# Side-chain swaps in an antibody Fv designed against a LuxR-type protein

The target was an HTH luxR-type domain-containing protein from Actinomycetota.

Target sequence (residues cited without a prefix): MSRADEDPELTREDIVLLQAMSTDDTLEAIARRLDTSVRTLRRRSRSLHDRIGVSGRVEAAVWAACRGLVSR

Starting Fv (heavy chain H: and light chain L:, each numbered sequentially): VH: QVQLQQPGAELVKPGASVKMSCKASGYTFTDSQMTWVKQRPGQGLEWIGDILVSYKYINYNEKFKSKATLTVDTSSSTAYMQLRSLTSEDSAVYYCARSDPDITGSGDALDYWGQGTSVTVSS VL: DIVLTQSPVSLAVSLGQRATISCRASESVSLLGKNFMYWYQQKPGQAPKLLIYRASNLESGIPARFSGSGSRTDFTLTIHPVEADDVATYYCQQSKLNTSTFGGGTKLEIK

All structures and effects on binding described here were computed, and none was tested experimentally.

## 1. L:L32F

The CDR-L1 swap L:L32F ranked far worse than the starting design, which remained the reference. The leucine had rested against L10, R67 and L69. A rigid phenyl ring may fit that patch poorly, but the mutant could not be placed reliably on the target.

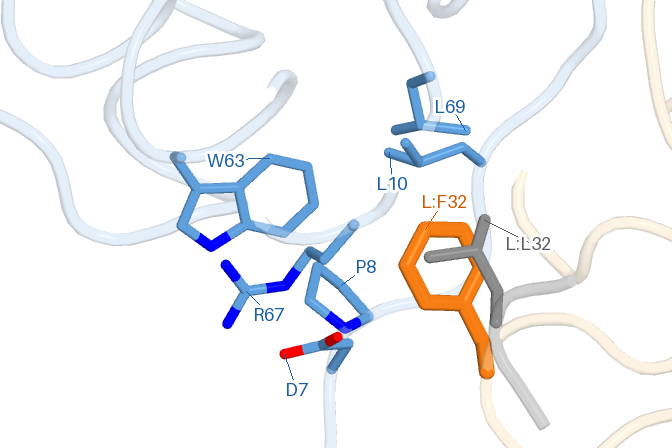
L:L32F near L10, R67 and L69, with the old side chain gray, the new one orange and target residues blue. Here and below, any dashes link polar atoms that lie close in one sampled model; the discussion ignores those that don't recur across predictions.

## 2. H:I103M/L:L97F

Together, H:I103M/L:L97F were predicted to be very harmful. H:I103 in CDR-H3 had touched L10, while L:L97 in CDR-L3 had met L69 and made a backbone hydrogen bond to R12. Both positions stayed hydrophobic, suggesting a problem of shape, but no dependable complex emerged and neither swap could be blamed alone.

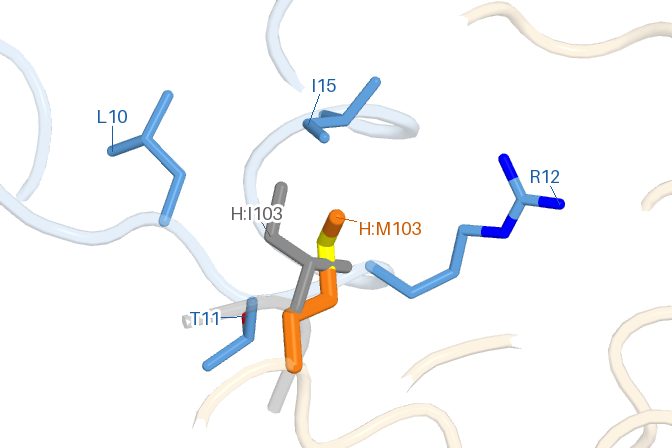
H:I103M beside L10, T11, R12 and I15.

## 3. H:Y57M

With H:Y57M in CDR-H2, the modelled interface deteriorated sharply. The tyrosine had lain against V16, whereas the mutant's binding mode was uncertain. A flexible methionine may be a poor substitute for a flat ring there.

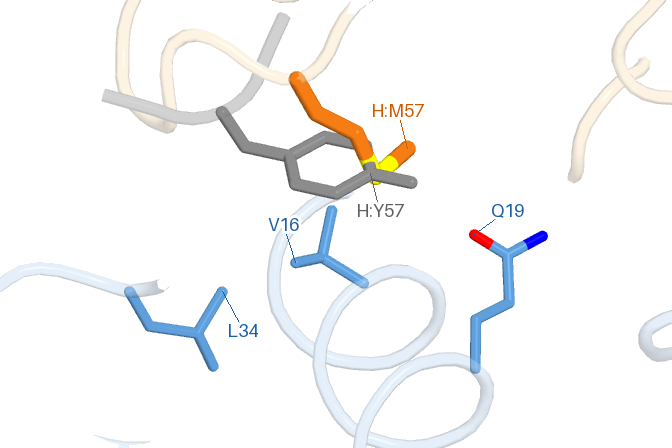
H:Y57M with V16, Q19 and L34.

## 4. H:Y57H

H:Y57H ranked better and became the reference. Histidine preserved the V16 contact, and nearby H:S54 gained packing against E13. Given the methionine result, the position seemed to prefer a ring, with the smaller one perhaps letting the loop settle closer.

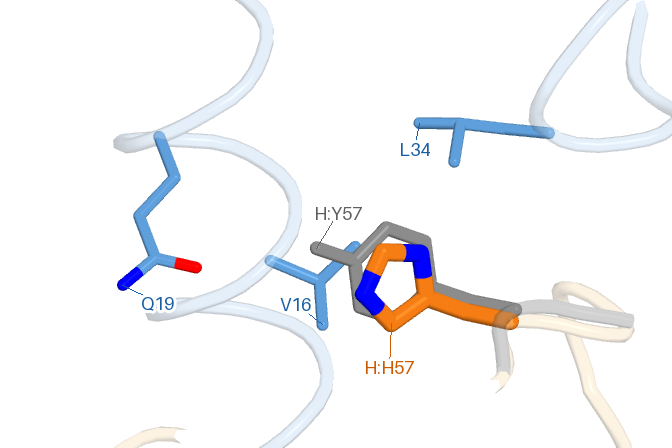
H:Y57H with V16, Q19 and L34.

## 5. H:D102L/H:I103Y

The CDR-H3 pair H:D102L/H:I103Y was predicted to weaken binding greatly. In the reference, H:D102 only grazed L10 and T11, while H:I103 shared a backbone-to-backbone hydrogen bond with L10 and nestled against T11, R12 and I15. The mutant lost a charge and gained bulk at once, and it gave no trustworthy placement to help separate those effects.

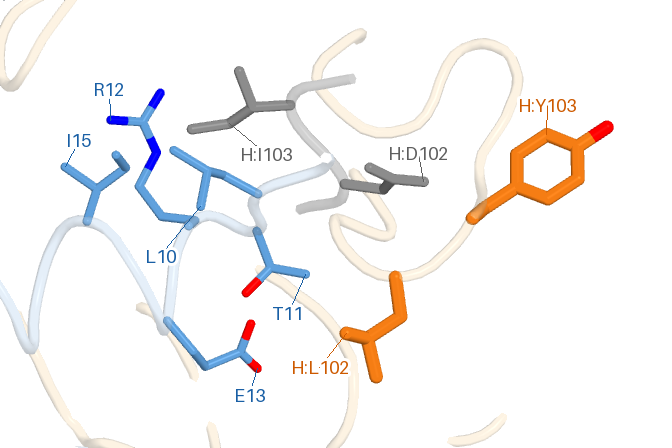
H:D102L/H:I103Y overlaid on the reference pose, near L10, T11, R12 and I15.

## 6. H:I103E/H:T104Y

H:I103E/H:T104Y ranked much worse. H:I103 had supplied a nonpolar surface to T11, R12 and I15, and H:T104 had leaned on E9. Partly burying a glutamate could be costly, as could fitting a tyrosine beside E9, but the new contacts were too uncertain to tell.

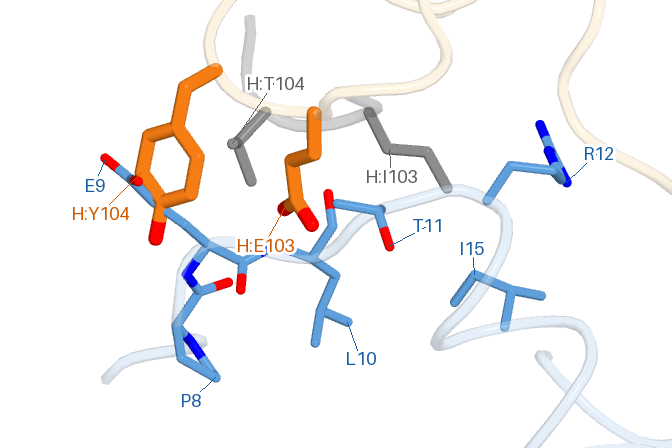
H:I103E/H:T104Y overlaid on the reference pose, near E9, L10, R12 and I15.

## 7. H:D108I

A large loss of binding was predicted for H:D108I in CDR-H3. The aspartate had formed a salt bridge with R12, which isoleucine cannot do, and the mutant found no convincing position on the target. R12 probably needed its negatively charged partner.

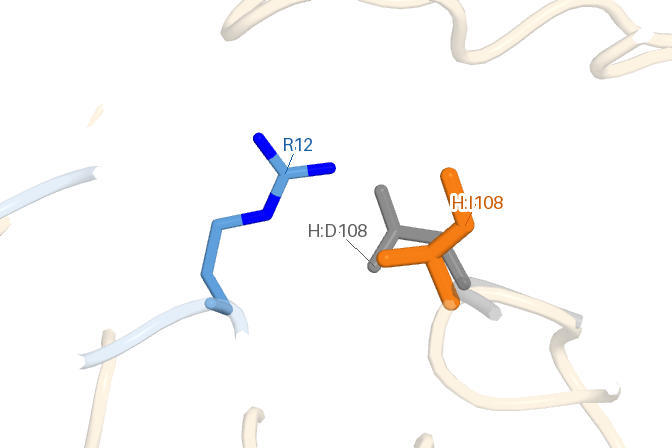
H:D108I overlaid on the reference pose beside R12.

## 8. L:S95I

L:S95I in CDR-L3 was predicted to be harmless, ranking about level with the reference, and was not kept. Serine had scarcely reached R12, whereas the isoleucine made a backbone hydrogen bond to it. That added bond brought no evident benefit.

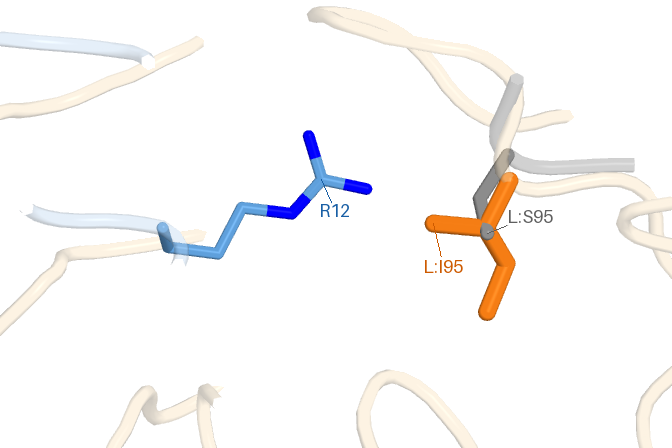
L:S95I beside R12.

## 9. H:S54F

The modelled interface deteriorated with H:S54F in CDR-H2. Serine had both touched E13 and hydrogen-bonded to it. Phenylalanine lay against E13 and R44 but lost the bond, suggesting that a small hydroxyl suited this charged patch better than extra nonpolar surface.

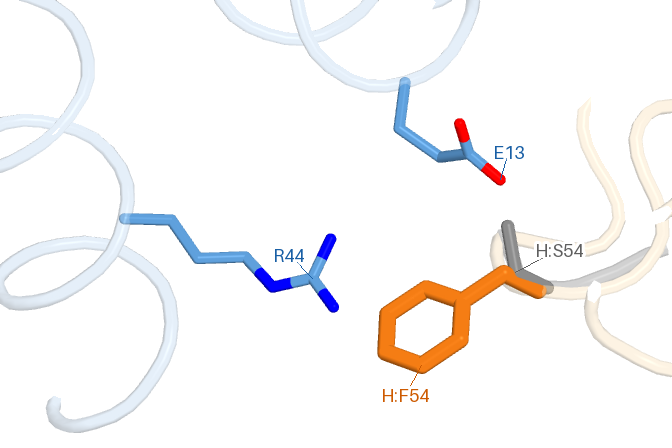
H:S54F with E13 and R44.

## 10. H:Y55V

One position along, H:Y55V ranked far worse. The tyrosine had spanned E13, V16 and L34 and hydrogen-bonded to R44. Valine merely brushed R33 and L34, apparently too short to fill the site. Across the interface, L:L32 also lost its contact with L69.

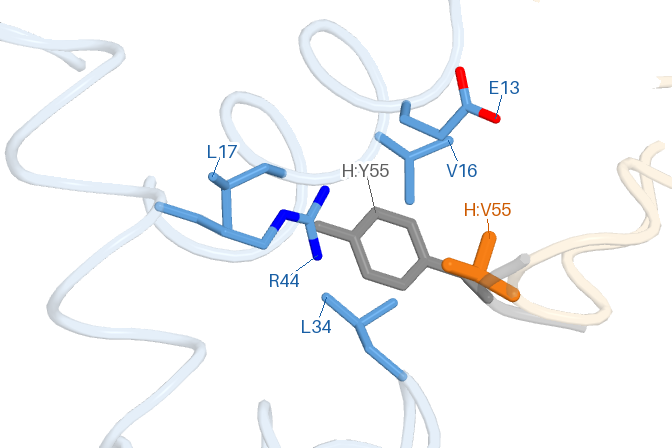
H:Y55V among E13, V16, L34 and R44.

## 11. H:Y55I/H:T104N

H:Y55I/H:T104N was predicted to be harmful. Isoleucine retained E13 and V16 but lost L34 and the bond to R44, while asparagine traded packing on E9 for a hydrogen bond to the P8 backbone. The H:K56 salt bridge to D35 and the packing of H:S54 on E13 also disappeared. The losses clustered in CDR-H2, although neither swap was tested alone.

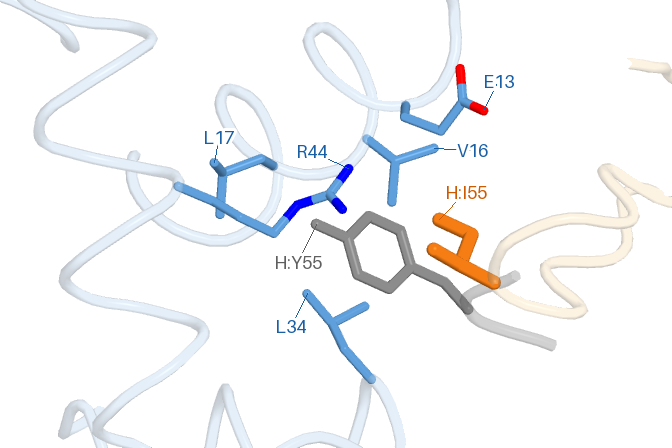
H:Y55I among E13, V16, L34 and R44.

## 12. H:Y55H

Binding was predicted to weaken severely with H:Y55H, and no reliable complex was obtained. Histidine is aromatic and can form hydrogen bonds, but it is shorter than tyrosine. It probably could not both cover V16 and L34 and reach R44.

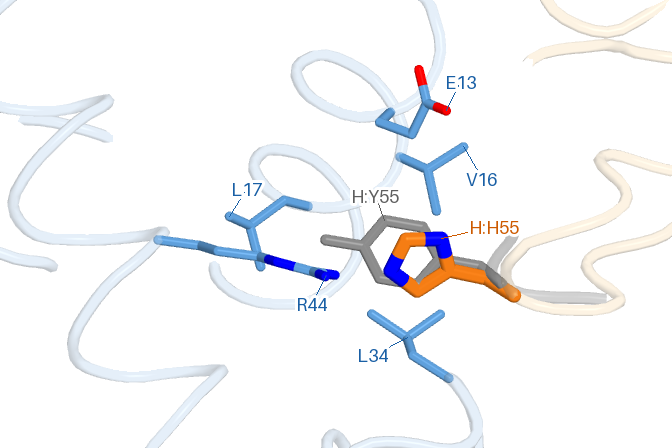
H:Y55H overlaid on the reference pose, among E13, V16, L34 and R44.

## 13. H:I103Y

On its own, H:I103Y improved the modelled interface and was carried forward. Tyrosine kept the backbone bond with L10 and the packing against T11, R12 and I15. Its neighbor H:T104 gave up contact with E9 and gained hydrogen bonds to the L10 backbone, plausibly outweighing a new approach of H:D102 to the like-charged E9.

This mutant differed from mutant 5 only at H:102, which implicated H:D102L in that earlier loss, at least alongside the tyrosine.

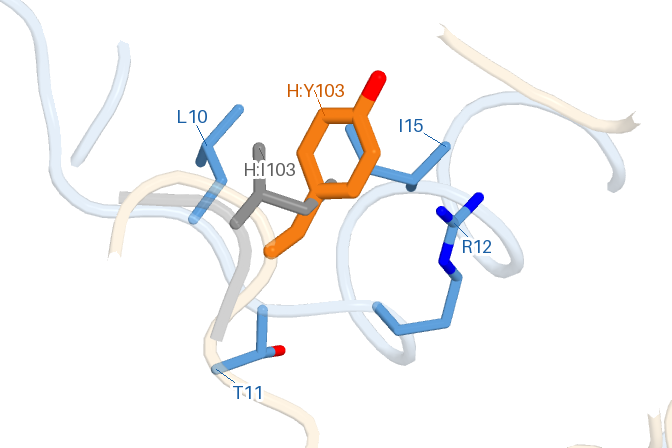
H:I103Y beside L10, T11, R12 and I15.

## 14. H:D102S

H:D102S left the ranking essentially unchanged and was not adopted. Serine removed the negative charge near E9 and only skimmed L10 and T11, so the repulsion was probably minor. The position appeared to accept small polar residues more readily than leucine.

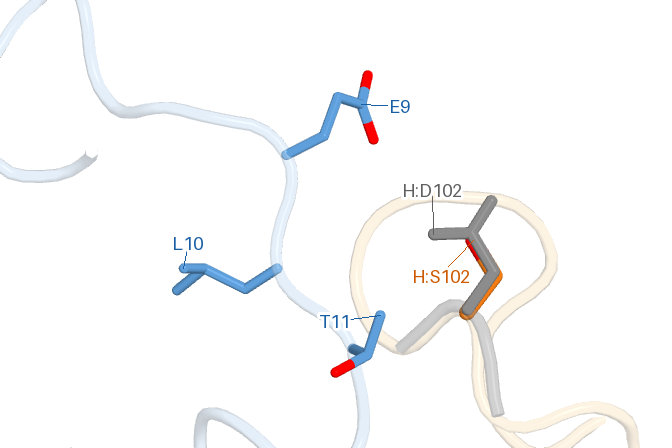
H:D102S near E9, L10 and T11.

## 15. H:L52S/H:Y55R

The CDR-H2 double mutant H:L52S/H:Y55R ranked far worse. H:L52 had covered R12, E13 and V16, complementing H:Y55 on E13, V16, L34 and R44. The mutant's placement was unresolved. Lost hydrophobic cover and a positive charge near R44 were both plausible causes.

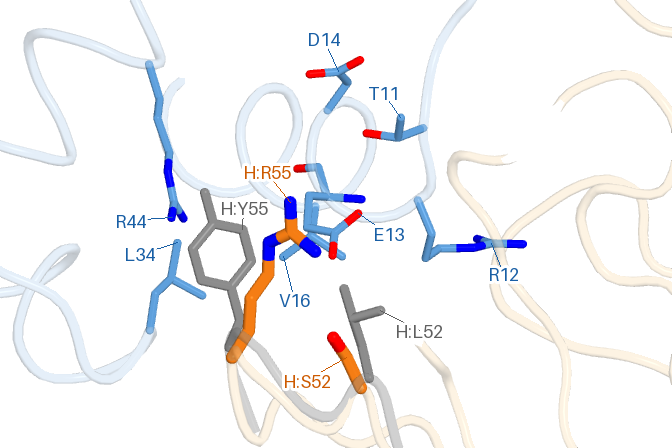
H:L52S/H:Y55R overlaid on the reference pose, near R12, E13, V16, L34 and R44.

## 16. H:P101G/L:S95W

H:P101G/L:S95W, in CDR-H3 and CDR-L3, was predicted to be helpful, and both swaps were kept. Glycine preserved proline's backbone-to-backbone hydrogen bond with R12, and tryptophan, like serine, hardly touched that residue. The one gain was in CDR-H1, where H:Q33 now packed against R12. The loops may have adjusted, but contacts at the swapped positions did not explain the improvement, and neither swap could take sole credit.

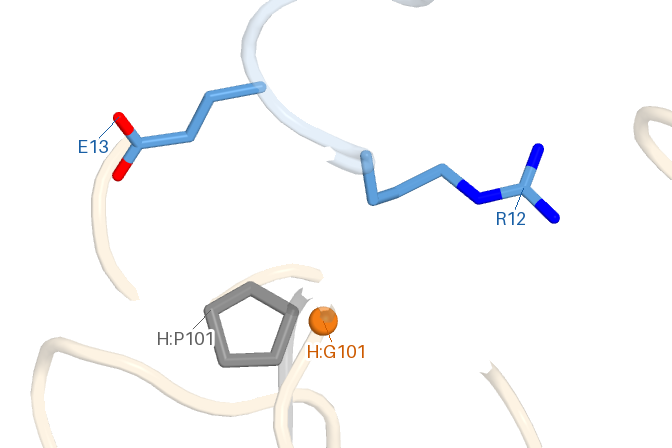
H:P101G beside R12 and E13.

## The final design and what the target wants

The best design carried H:Y57H/H:P101G/H:I103Y/L:S95W. It ranked far better than the start, and its interface was modelled with confidence.

Final sequences: VH: QVQLQQPGAELVKPGASVKMSCKASGYTFTDSQMTWVKQRPGQGLEWIGDILVSYKHINYNEKFKSKATLTVDTSSSTAYMQLRSLTSEDSAVYYCARSDGDYTGSGDALDYWGQGTSVTVSS VL: DIVLTQSPVSLAVSLGQRATISCRASESVSLLGKNFMYWYQQKPGQAPKLLIYRASNLESGIPARFSGSGSRTDFTLTIHPVEADDVATYYCQQWKLNTSTFGGGTKLEIK

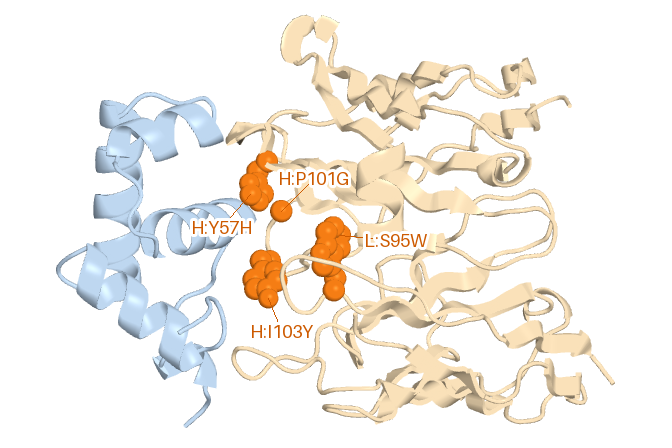
The final complex, with the target pale blue, the binder pale orange and side chains that differ from the start as orange spheres.

The predictions favored a binder that surrounded R12 and paired with the backbone nearby. In CDR-H3, that meant aspartate at H:108 for the salt bridge, tyrosine at H:103 against T11, R12 and I15, and backbone bonds from H:101 to R12 and from H:103 and H:104 to L10. Glycine at H:101 and tryptophan at L:95 were supported only as a pair.

In CDR-H2, they favored tyrosine at H:55 to cover V16 and L34 and bond to R44, serine at H:54 for E13, and a compact ring at H:57 against V16. The best model also retained hydrophobic H:L52 on V16, positive H:K56 opposite D35, polar L:N98 at Q19, and the leucines L:L31, L:L32 and L:L97 around L69.

The predictions argued against replacing H:Y55, removing the acid at H:108, and placing phenylalanine at H:54 or L:32, methionine at H:57, or leucine at H:102 beside H:Y103.